Side-chain substitutions in a nanobody against an elapid DUF4939 protein

The target is a DUF4939 domain-containing protein from Elapidae: IKGMGKKGGSSRPGAPVGAIARRRRTPKVPPLEVKYGGDPKELGFFLAQVWNHMEEYGEDFSSEAAKVRCVTRALEGTAAKWMVTLHNDNDPLLMNYDLFMTRLQGWIE

The starting nanobody, numbered sequentially along its chain, is: QLQLVESGGGLVQAGGSMRLSCAASRNIDLDVMGWHRQAPGKQRELVAKIFQGNARYADSVKGRFTISRDNTKNTVYLQMNSLKVEDTAVYYCAAKRVFGTETYWGQGTQVTVSS

Predicted structure:
């Protein structure tokens, strides 16, 4: 499921107990408005957009993993292919925003 | 390895202005550059930081201080206007790769604001 509570990927069991079930929710953070495909010439601009977004909204994310997902949604092309390998390997970078961004920045080099 | 050298500090009367400079030993295009200060007996605190064209300021200096950079000279500046006695501190330049873990510090420059 992607964003709608019933589509599969988060094949979540139904709420376990009466009305609680609410996972702890934080205010929605808007998505990044830029995409990044892996061109080194565009890396600085992309990193600036990510940095500014996190300076504005970083405290509103529910977890480190949520910050990583915010960035991975903006990846396309070769950068998205790299990100897919992390998912396939259950790479712990997906749970550590600072290390994930360090690796993304260094991947161009 | 990155070395940072601050300059421009000194004595100034309250209400006056002063400009600090920080020269970096390498290109800083992908670094968050910042100024921190430490008054006697207090913890070092962030004053301002900048990455590319995006600057952020501590509330206590907003509207009075401006951070800027000249990447052709690998230099960061702090323009301090309307100085107050409570701005007295050692000011340190700092640099960190925008998404890195290690922060590099200069040796500091003393700013003293007299009433």
């Amino acid at each position: 499921i992607k964003g709608m509570g019933k589509k599969g990927g988060s094949s979540r069991p139904g709420a376990p107990v009466g009305a609680i079930a609410r996972r702890r929710r934080t205010p929605k953070v808007p998505p990044l408005e830029v995409k990044y495909g892996g061109d080194p010439k565009e890396l600085g601009f992309f990193l600036a957009q990510v940095w500014n977004h996190m300076e504005e909204y970083g405290e509103d994310f529910s977890s480190e993993a949520a910050k990583v997902r915010c960035v991975t949604r903006a990846l396309e092309g070769t950068a998205a292919k790299w990100m897919v390998t992390l998912h396939n390997d259950n790479d712990p970078l997906l749970m550590n925003y600072d290390l994930f961004m360090t690796r993304l920045q260094g991947w161009i080099e | 390895q990155l070395q940072l050298v601050e300059s421009g500090g000194g004595l100034v009367q309250a209400g006056g202005s002063m400009r600090l400079s920080c020269a970096a030993s390498r290109n800083i295009d992908l670094d968050v550059m910042g100024w921190h200060r430490q008054a006697p007996g207090k913890q070092r605190e962030l004053v301002a930081k900048i990455f590319q064209g995006n600057a952020r300021y501590a509330d206590s200096v907003k509207g009075r201080f401006t951070i800027s950079r000249d990447n052709t000279k690998n230099t960061v500046y702090l323009q301090m206007n309307s100085l107050k006695v409570e701005d007295t501190a050692v000011y340190y330049c700092a640099a960190k790769r925008v998404f890195g873990t290690e922060t590099y510090w200069g040796q500091g420059t003393q700013v003293t604001v007299s009433s």

All structures and binding changes described here are computed, not measured.

The first design combines K49I and R56H, and its predicted affinity falls far below that of the start. In the starting binder, CDR2 residues Lys49 and Arg56 both rest against target Trp51 and form salt bridges with target Glu55 and Glu56, respectively. Arg56 also hydrogen-bonds to target Asn52. The variant cannot be placed reliably, but losing positive charge beside two glutamates is a plausible cause. The starting sequence remains the working design.

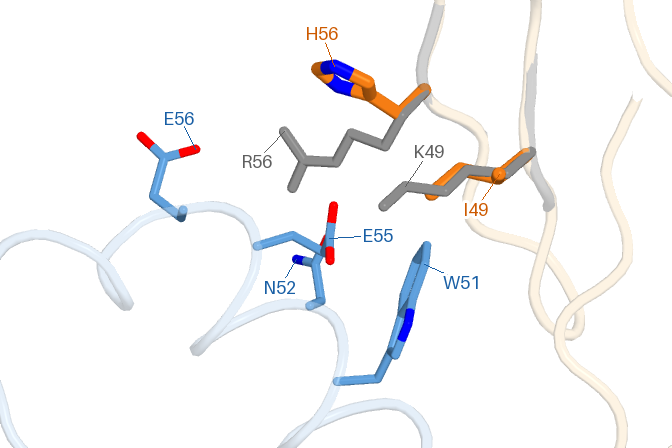
K49I and R56H are overlaid on the earlier pose, with old side chains gray, new ones orange, and target Trp51, Asn52, Glu55 and Glu56 blue. In every panel, a dashed line is a polar contact in that particular model; a bond that most other predictions lack is treated as absent in the text.

Carrying R56N and F99R, the binder is expected to attach much less firmly. Phe99, in CDR3, lies among target Leu47, Val50, Trp51, Tyr97 and Met101, a hydrophobic patch ill suited to arginine. Binder Asn56 also cannot keep the salt bridge. No dependable pose emerges, and either substitution could be responsible.

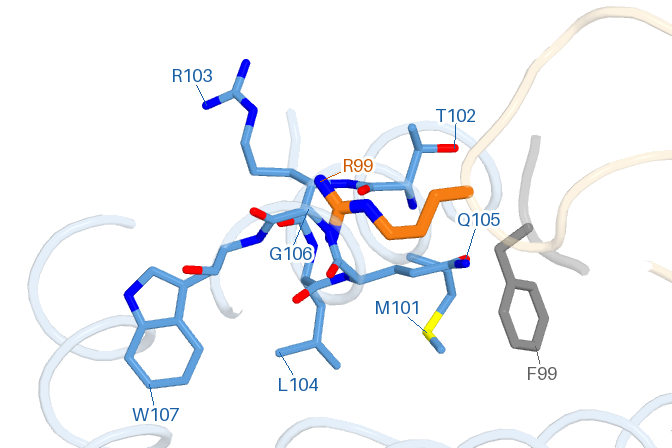
F99R is overlaid on the earlier pose near target Met101, Thr102 and Gln105.

The predicted effect of F51I with R56I is that binding gets much weaker. Binder Phe51 covers target Leu47, Ala48 and Trp51. Isoleucine is hydrophobic too, but offers neither a flat ring at this position nor a charge at position 56. Both losses may matter, although the variant's placement is uncertain.

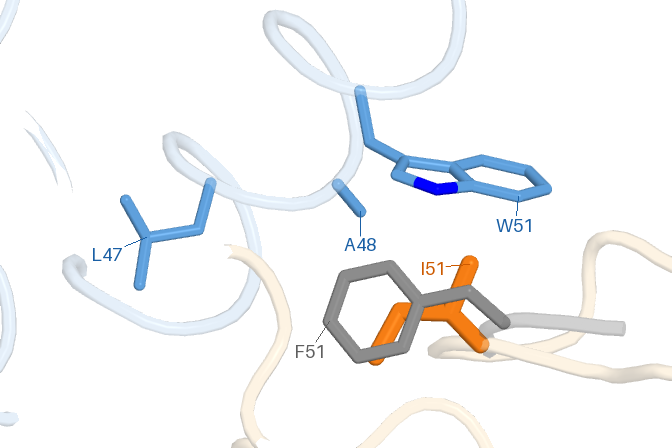
F51I is shown with target Leu47, Ala48 and Trp51.

For V98Y with G100N, predicted affinity declines from the working design. Binder Val98 leans on target Trp51, while Gly100 only grazes target Thr102. Larger residues on both sides of binder Phe99 might disturb its loop, but the new contacts cannot be established.

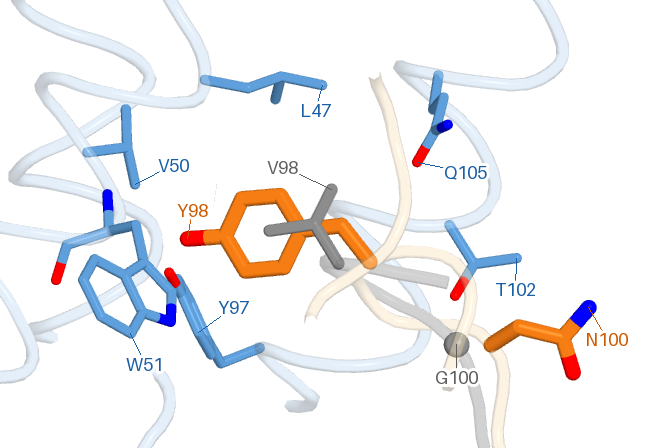
V98Y and G100N appear with target Trp51, Thr102 and Gln105.

With L30N and F99I, the modelled binder holds far less firmly and has no reliable pose. Binder Leu30 originally just brushes target Gly44, Leu47 and Gln105, whereas Phe99 is extensively engaged. Isoleucine may fill the ring's space poorly, though the polar residue at position 30 could also contribute.

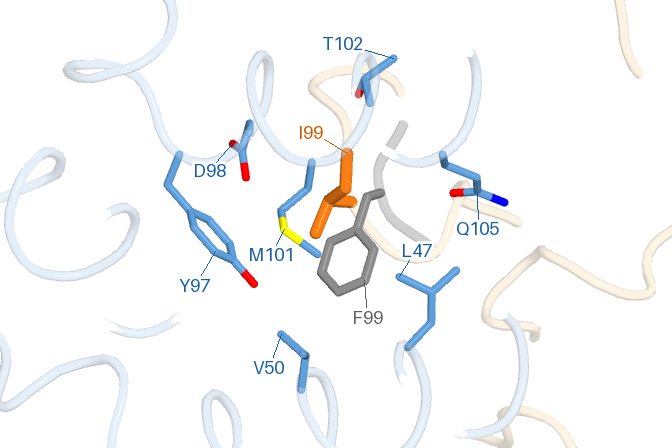
F99I is shown with target Leu47, Val50, Tyr97 and Met101.

F99R alone is predicted to make binding much weaker. This design isolates one half of an earlier pair and shows that it suffices for a large loss. Although the new pose is uncertain, the target's hydrophobic patch probably cannot repay the cost of stripping water from a charged group.

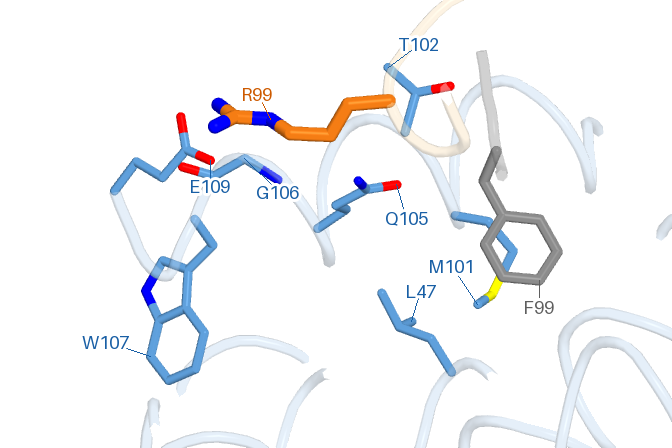
F99R is overlaid on the earlier pose beside target Leu47, Met101 and Gln105.

Computed affinity for L30Y with V98Y is lower than that of the working design. Bulky rings replace a marginal leucine and the valine touching target Trp51, and the binder cannot be positioned with confidence. Both designs containing Tyr98 lose ground, which suggests crowding, but neither tests it alone.

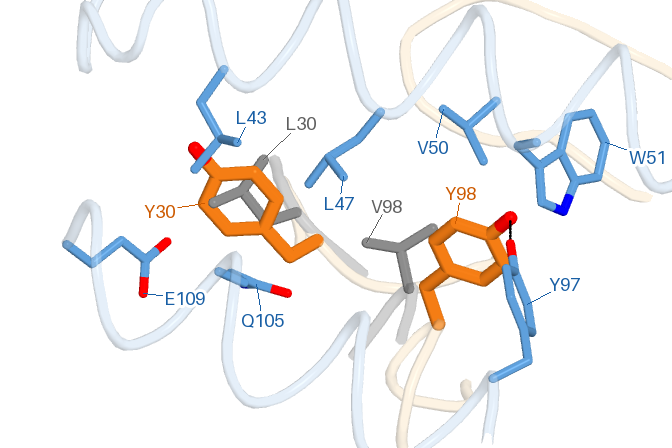
L30Y and V98Y appear with target Leu43, Leu47, Trp51 and Gln105.

Bearing L30I and V32D, the binder is expected to grip far more loosely. Val32, in CDR1, sits against target Trp51, where aspartate would press a charge onto an aromatic surface. That is the harsher change chemically, but the two effects are not separated and no trustworthy pose results.

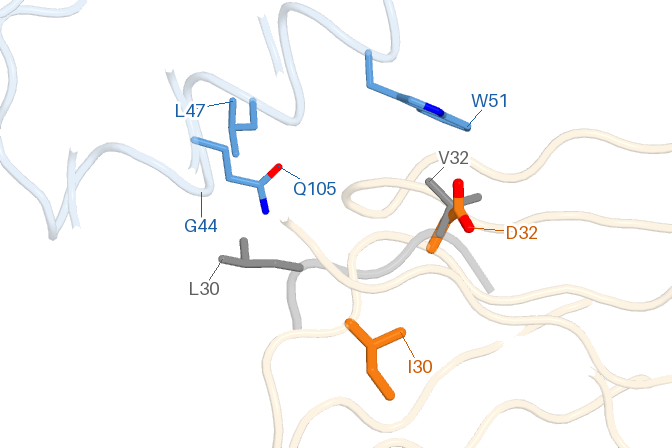
L30I and V32D are overlaid on the earlier pose near target Gly44, Leu47 and Trp51.

Together, F51W and R56G are predicted to weaken binding greatly. Tryptophan may be too large for the space that binder Phe51 occupies, while glycine removes all of Arg56's side-chain interactions. The pose is again unresolved, and the pairing leaves open whether the larger ring alone would be tolerated.

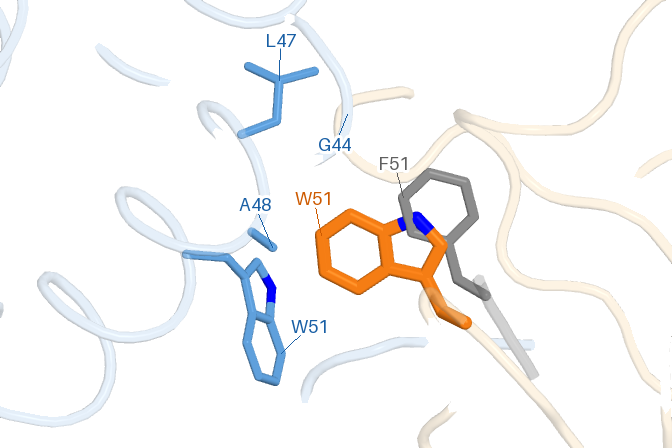
Binder substitution F51W is shown with target Gly44, Leu47, Ala48 and Trp51.

With N54Y, predicted affinity improves greatly. Binder Asn54 touches target Trp51 and Asn52. Tyrosine keeps both contacts, reaches target Ala48 and hydrogen-bonds to target Gln49. The pose also shifts, bringing binder Leu30 against target Ile108 and binder Arg56 against target Glu55. A broad ring appears to cover this helix better than a short amide. This becomes the working design.

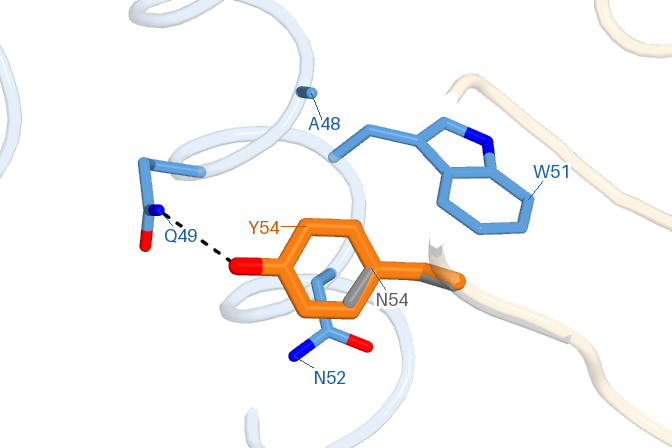
N54Y is shown with the old binder overlaid on the new pose, beside target Ala48, Gln49, Trp51 and Asn52.

Carrying Y54M, the binder is predicted to attach less firmly. Methionine still meets target Ala48 and Asn52, but loses the Trp51 contact and the hydrogen bond to Gln49. A flexible hydrophobic chain seems an incomplete replacement for the ring, and Tyr54 stays.

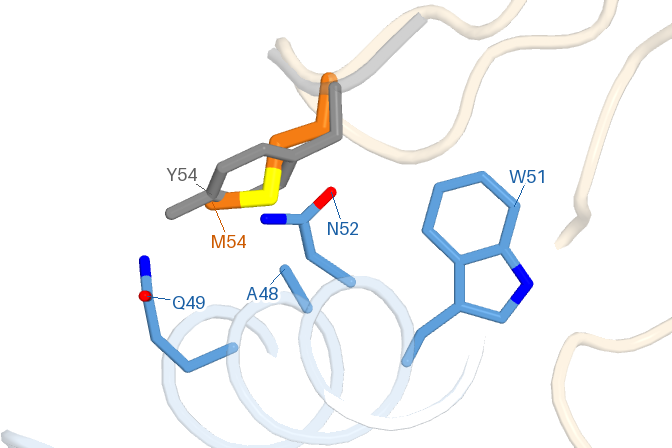
Y54M appears with target Ala48, Gln49, Trp51 and Asn52.

The effect of F51L with Y54G is predicted to be far weaker binding. The pair removes two binder rings that both contact target Ala48 and Trp51. No reliable pose remains, presumably because too little surface is left to cover the helix.

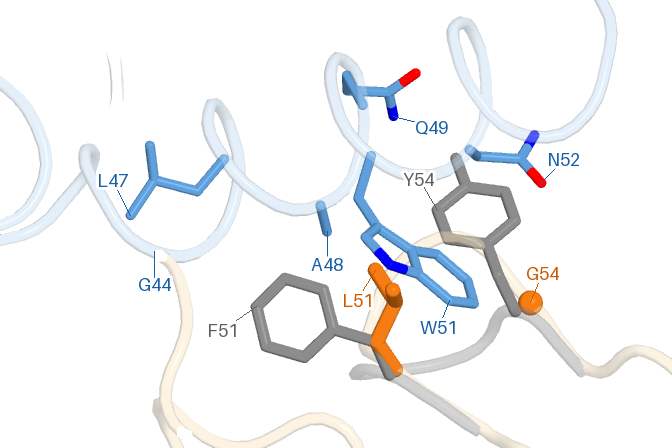
F51L and Y54G are overlaid on the earlier pose near target Leu47, Ala48, Trp51 and Asn52.

For D31Y with Y54G, computed affinity drops steeply. Binder position 31 makes no consistent contact before or after, and Gly54 only skims target Trp51 and Asn52. As the pose shifts, binder Leu30 leaves target Ile108, and Arg56 loses its contact with target Glu55 and its salt bridge to Glu56. The missing ring is a plausible explanation, although an indirect effect of Tyr31 is not excluded.

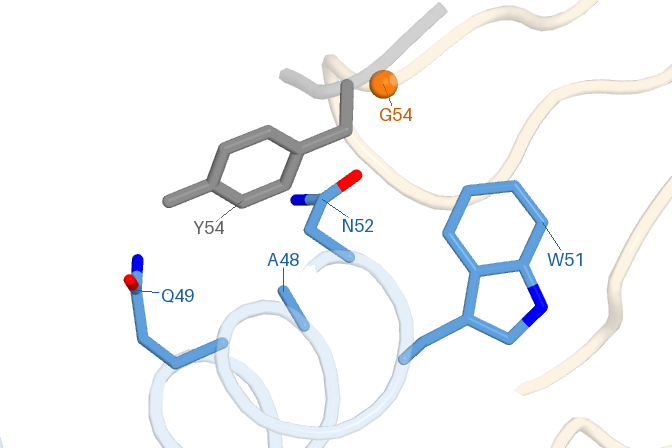
Y54G is shown with target Ala48, Gln49, Trp51 and Asn52.

With Q52V and Y54N, the modelled binder attaches much less firmly. Binder Val52 touches target Ala48 just as glutamine does. Asn54, however, gives up target Ala48 and Gln49, and the pose moves, separating binder Leu30 from target Ile108 and returning Arg56 to target Trp51. This resembles a reversal of the N54Y gain, with valine's share unknown.

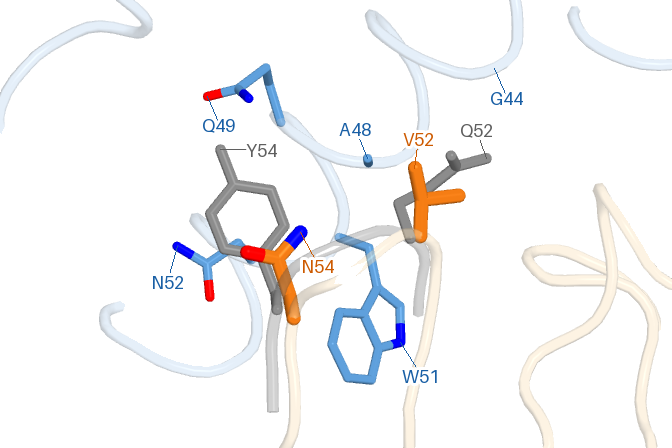
Q52V and Y54N appear with target Gly44, Ala48, Gln49 and Trp51.

Y54F with V98A is predicted to strengthen binding. Binder Phe54 lies against target Ala48, Gln49, Trp51 and Asn52, so tyrosine's hydrogen bond appears dispensable while the ring remains. Binder Ala98 gives up valine's contact with target Trp51 and makes a backbone hydrogen bond to target Gln105. Either substitution may supply the gain, and both enter the working design.

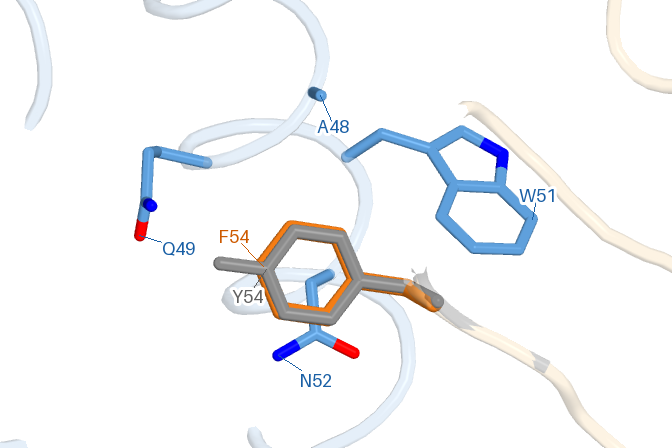
Y54F is shown with target Ala48, Gln49, Trp51 and Asn52.

With R56S, predicted affinity declines. In the working design, Arg56 hydrogen-bonds to the backbone and side chain of target Asn52, rests on Glu55 and pairs with Glu56. Serine makes no lasting contact. This single substitution suggests that arginine's reach and charge are useful, and Arg56 is retained.

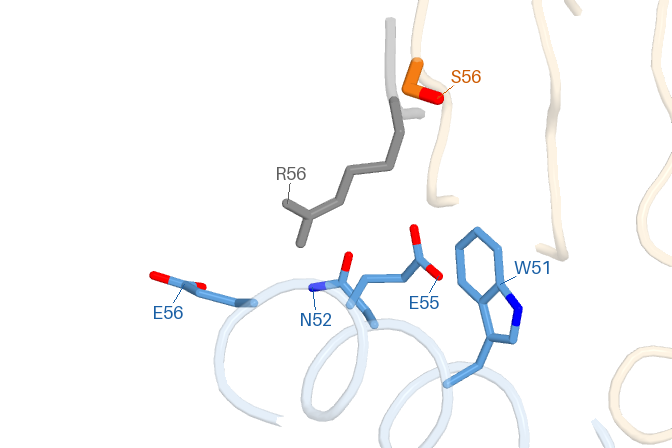
R56S appears with target Trp51, Asn52, Glu55 and Glu56.

Carrying V32I and A98G, the binder is expected to attach more firmly. Ile32 keeps the contact with target Trp51 using a larger side chain. Gly98 scarcely meets target Gln105, and the backbone hydrogen bond passes to binder Arg97, replacing that residue's packing against Gln105. Binder Arg56 regains target Trp51, while Leu30 loses target Ile108. Fuller packing, a more adaptable loop or both may explain the gain, and both substitutions are kept.

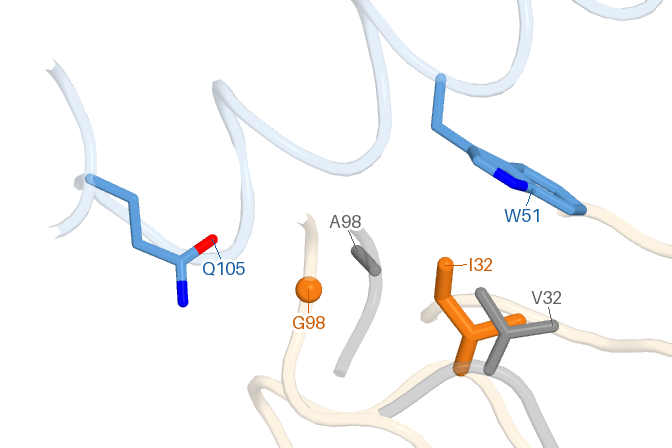
V32I and A98G are shown with target Trp51 and Gln105.

The predicted result of L30Y with F51E is that binding becomes much weaker. Binder Leu30 now rests on target Leu43 and Gly44, where tyrosine may be too bulky. Glutamate would bring a charge to the nonpolar surface beneath binder Phe51. Without a dependable pose, neither explanation is confirmed, and the pair is discarded.

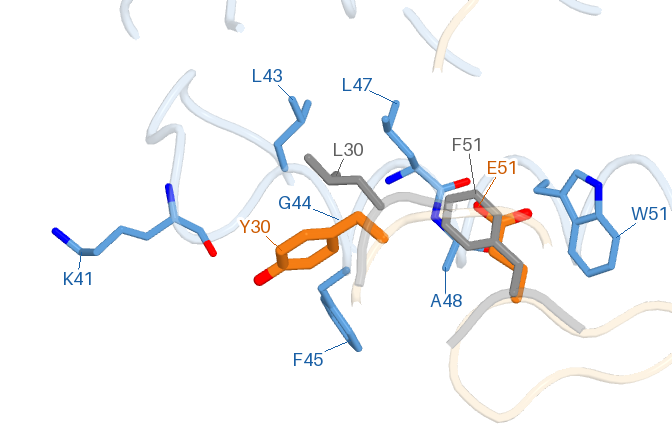
L30Y and F51E are overlaid on the earlier pose near target Leu43, Gly44, Leu47 and Trp51.

The best design carries V32I, N54F and V98G relative to the start. It is predicted to bind far better, with a confidently modelled interface.

Its sequence is: QLQLVESGGGLVQAGGSMRLSCAASRNIDLDIMGWHRQAPGKQRELVAKIFQGFARYADSVKGRFTISRDNTKNTVYLQMNSLKVEDTAVYYCAAKRGFGTETYWGQGTQVTVSS

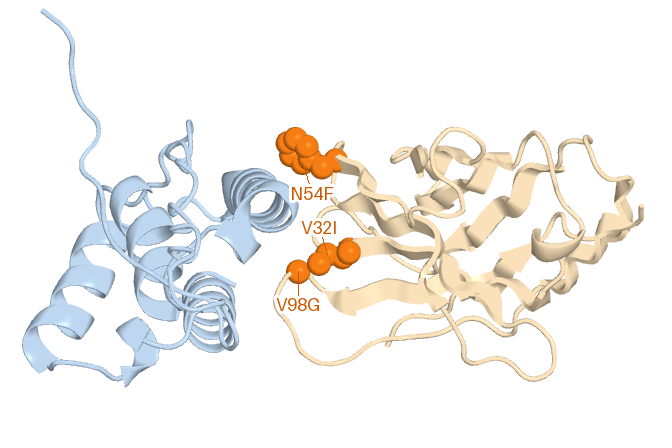
The final complex shows the target in pale blue and the binder in pale orange, with side chains that differ from the start as orange spheres.

Against this target, the predictions favor a binder that surrounds the helical residue Trp51 with nonpolar surface. Binder Phe51 covers target Leu47 and Ala48, Phe99 fills the patch extending to target Tyr97 and Met101, and an aromatic ring at position 54, the clearest single gain, spans target Ala48 to Asn52. An aliphatic residue at binder position 32 completes this core. At its edge, long cationic side chains at binder positions 49 and 56 meet target Glu55 and Glu56, while binder Arg97 pairs with target Glu109. Small residues at binder position 98 accompany improvement and backbone bonding to target Gln105, though only in paired substitutions.

The predictions disfavor arginine in place of binder Phe99, removal of the ring at position 54 and shortening of Arg56. Less directly, paired substitutions also argue against acidic residues at binder positions 32 and 51 and against tyrosine at positions 30 and 98.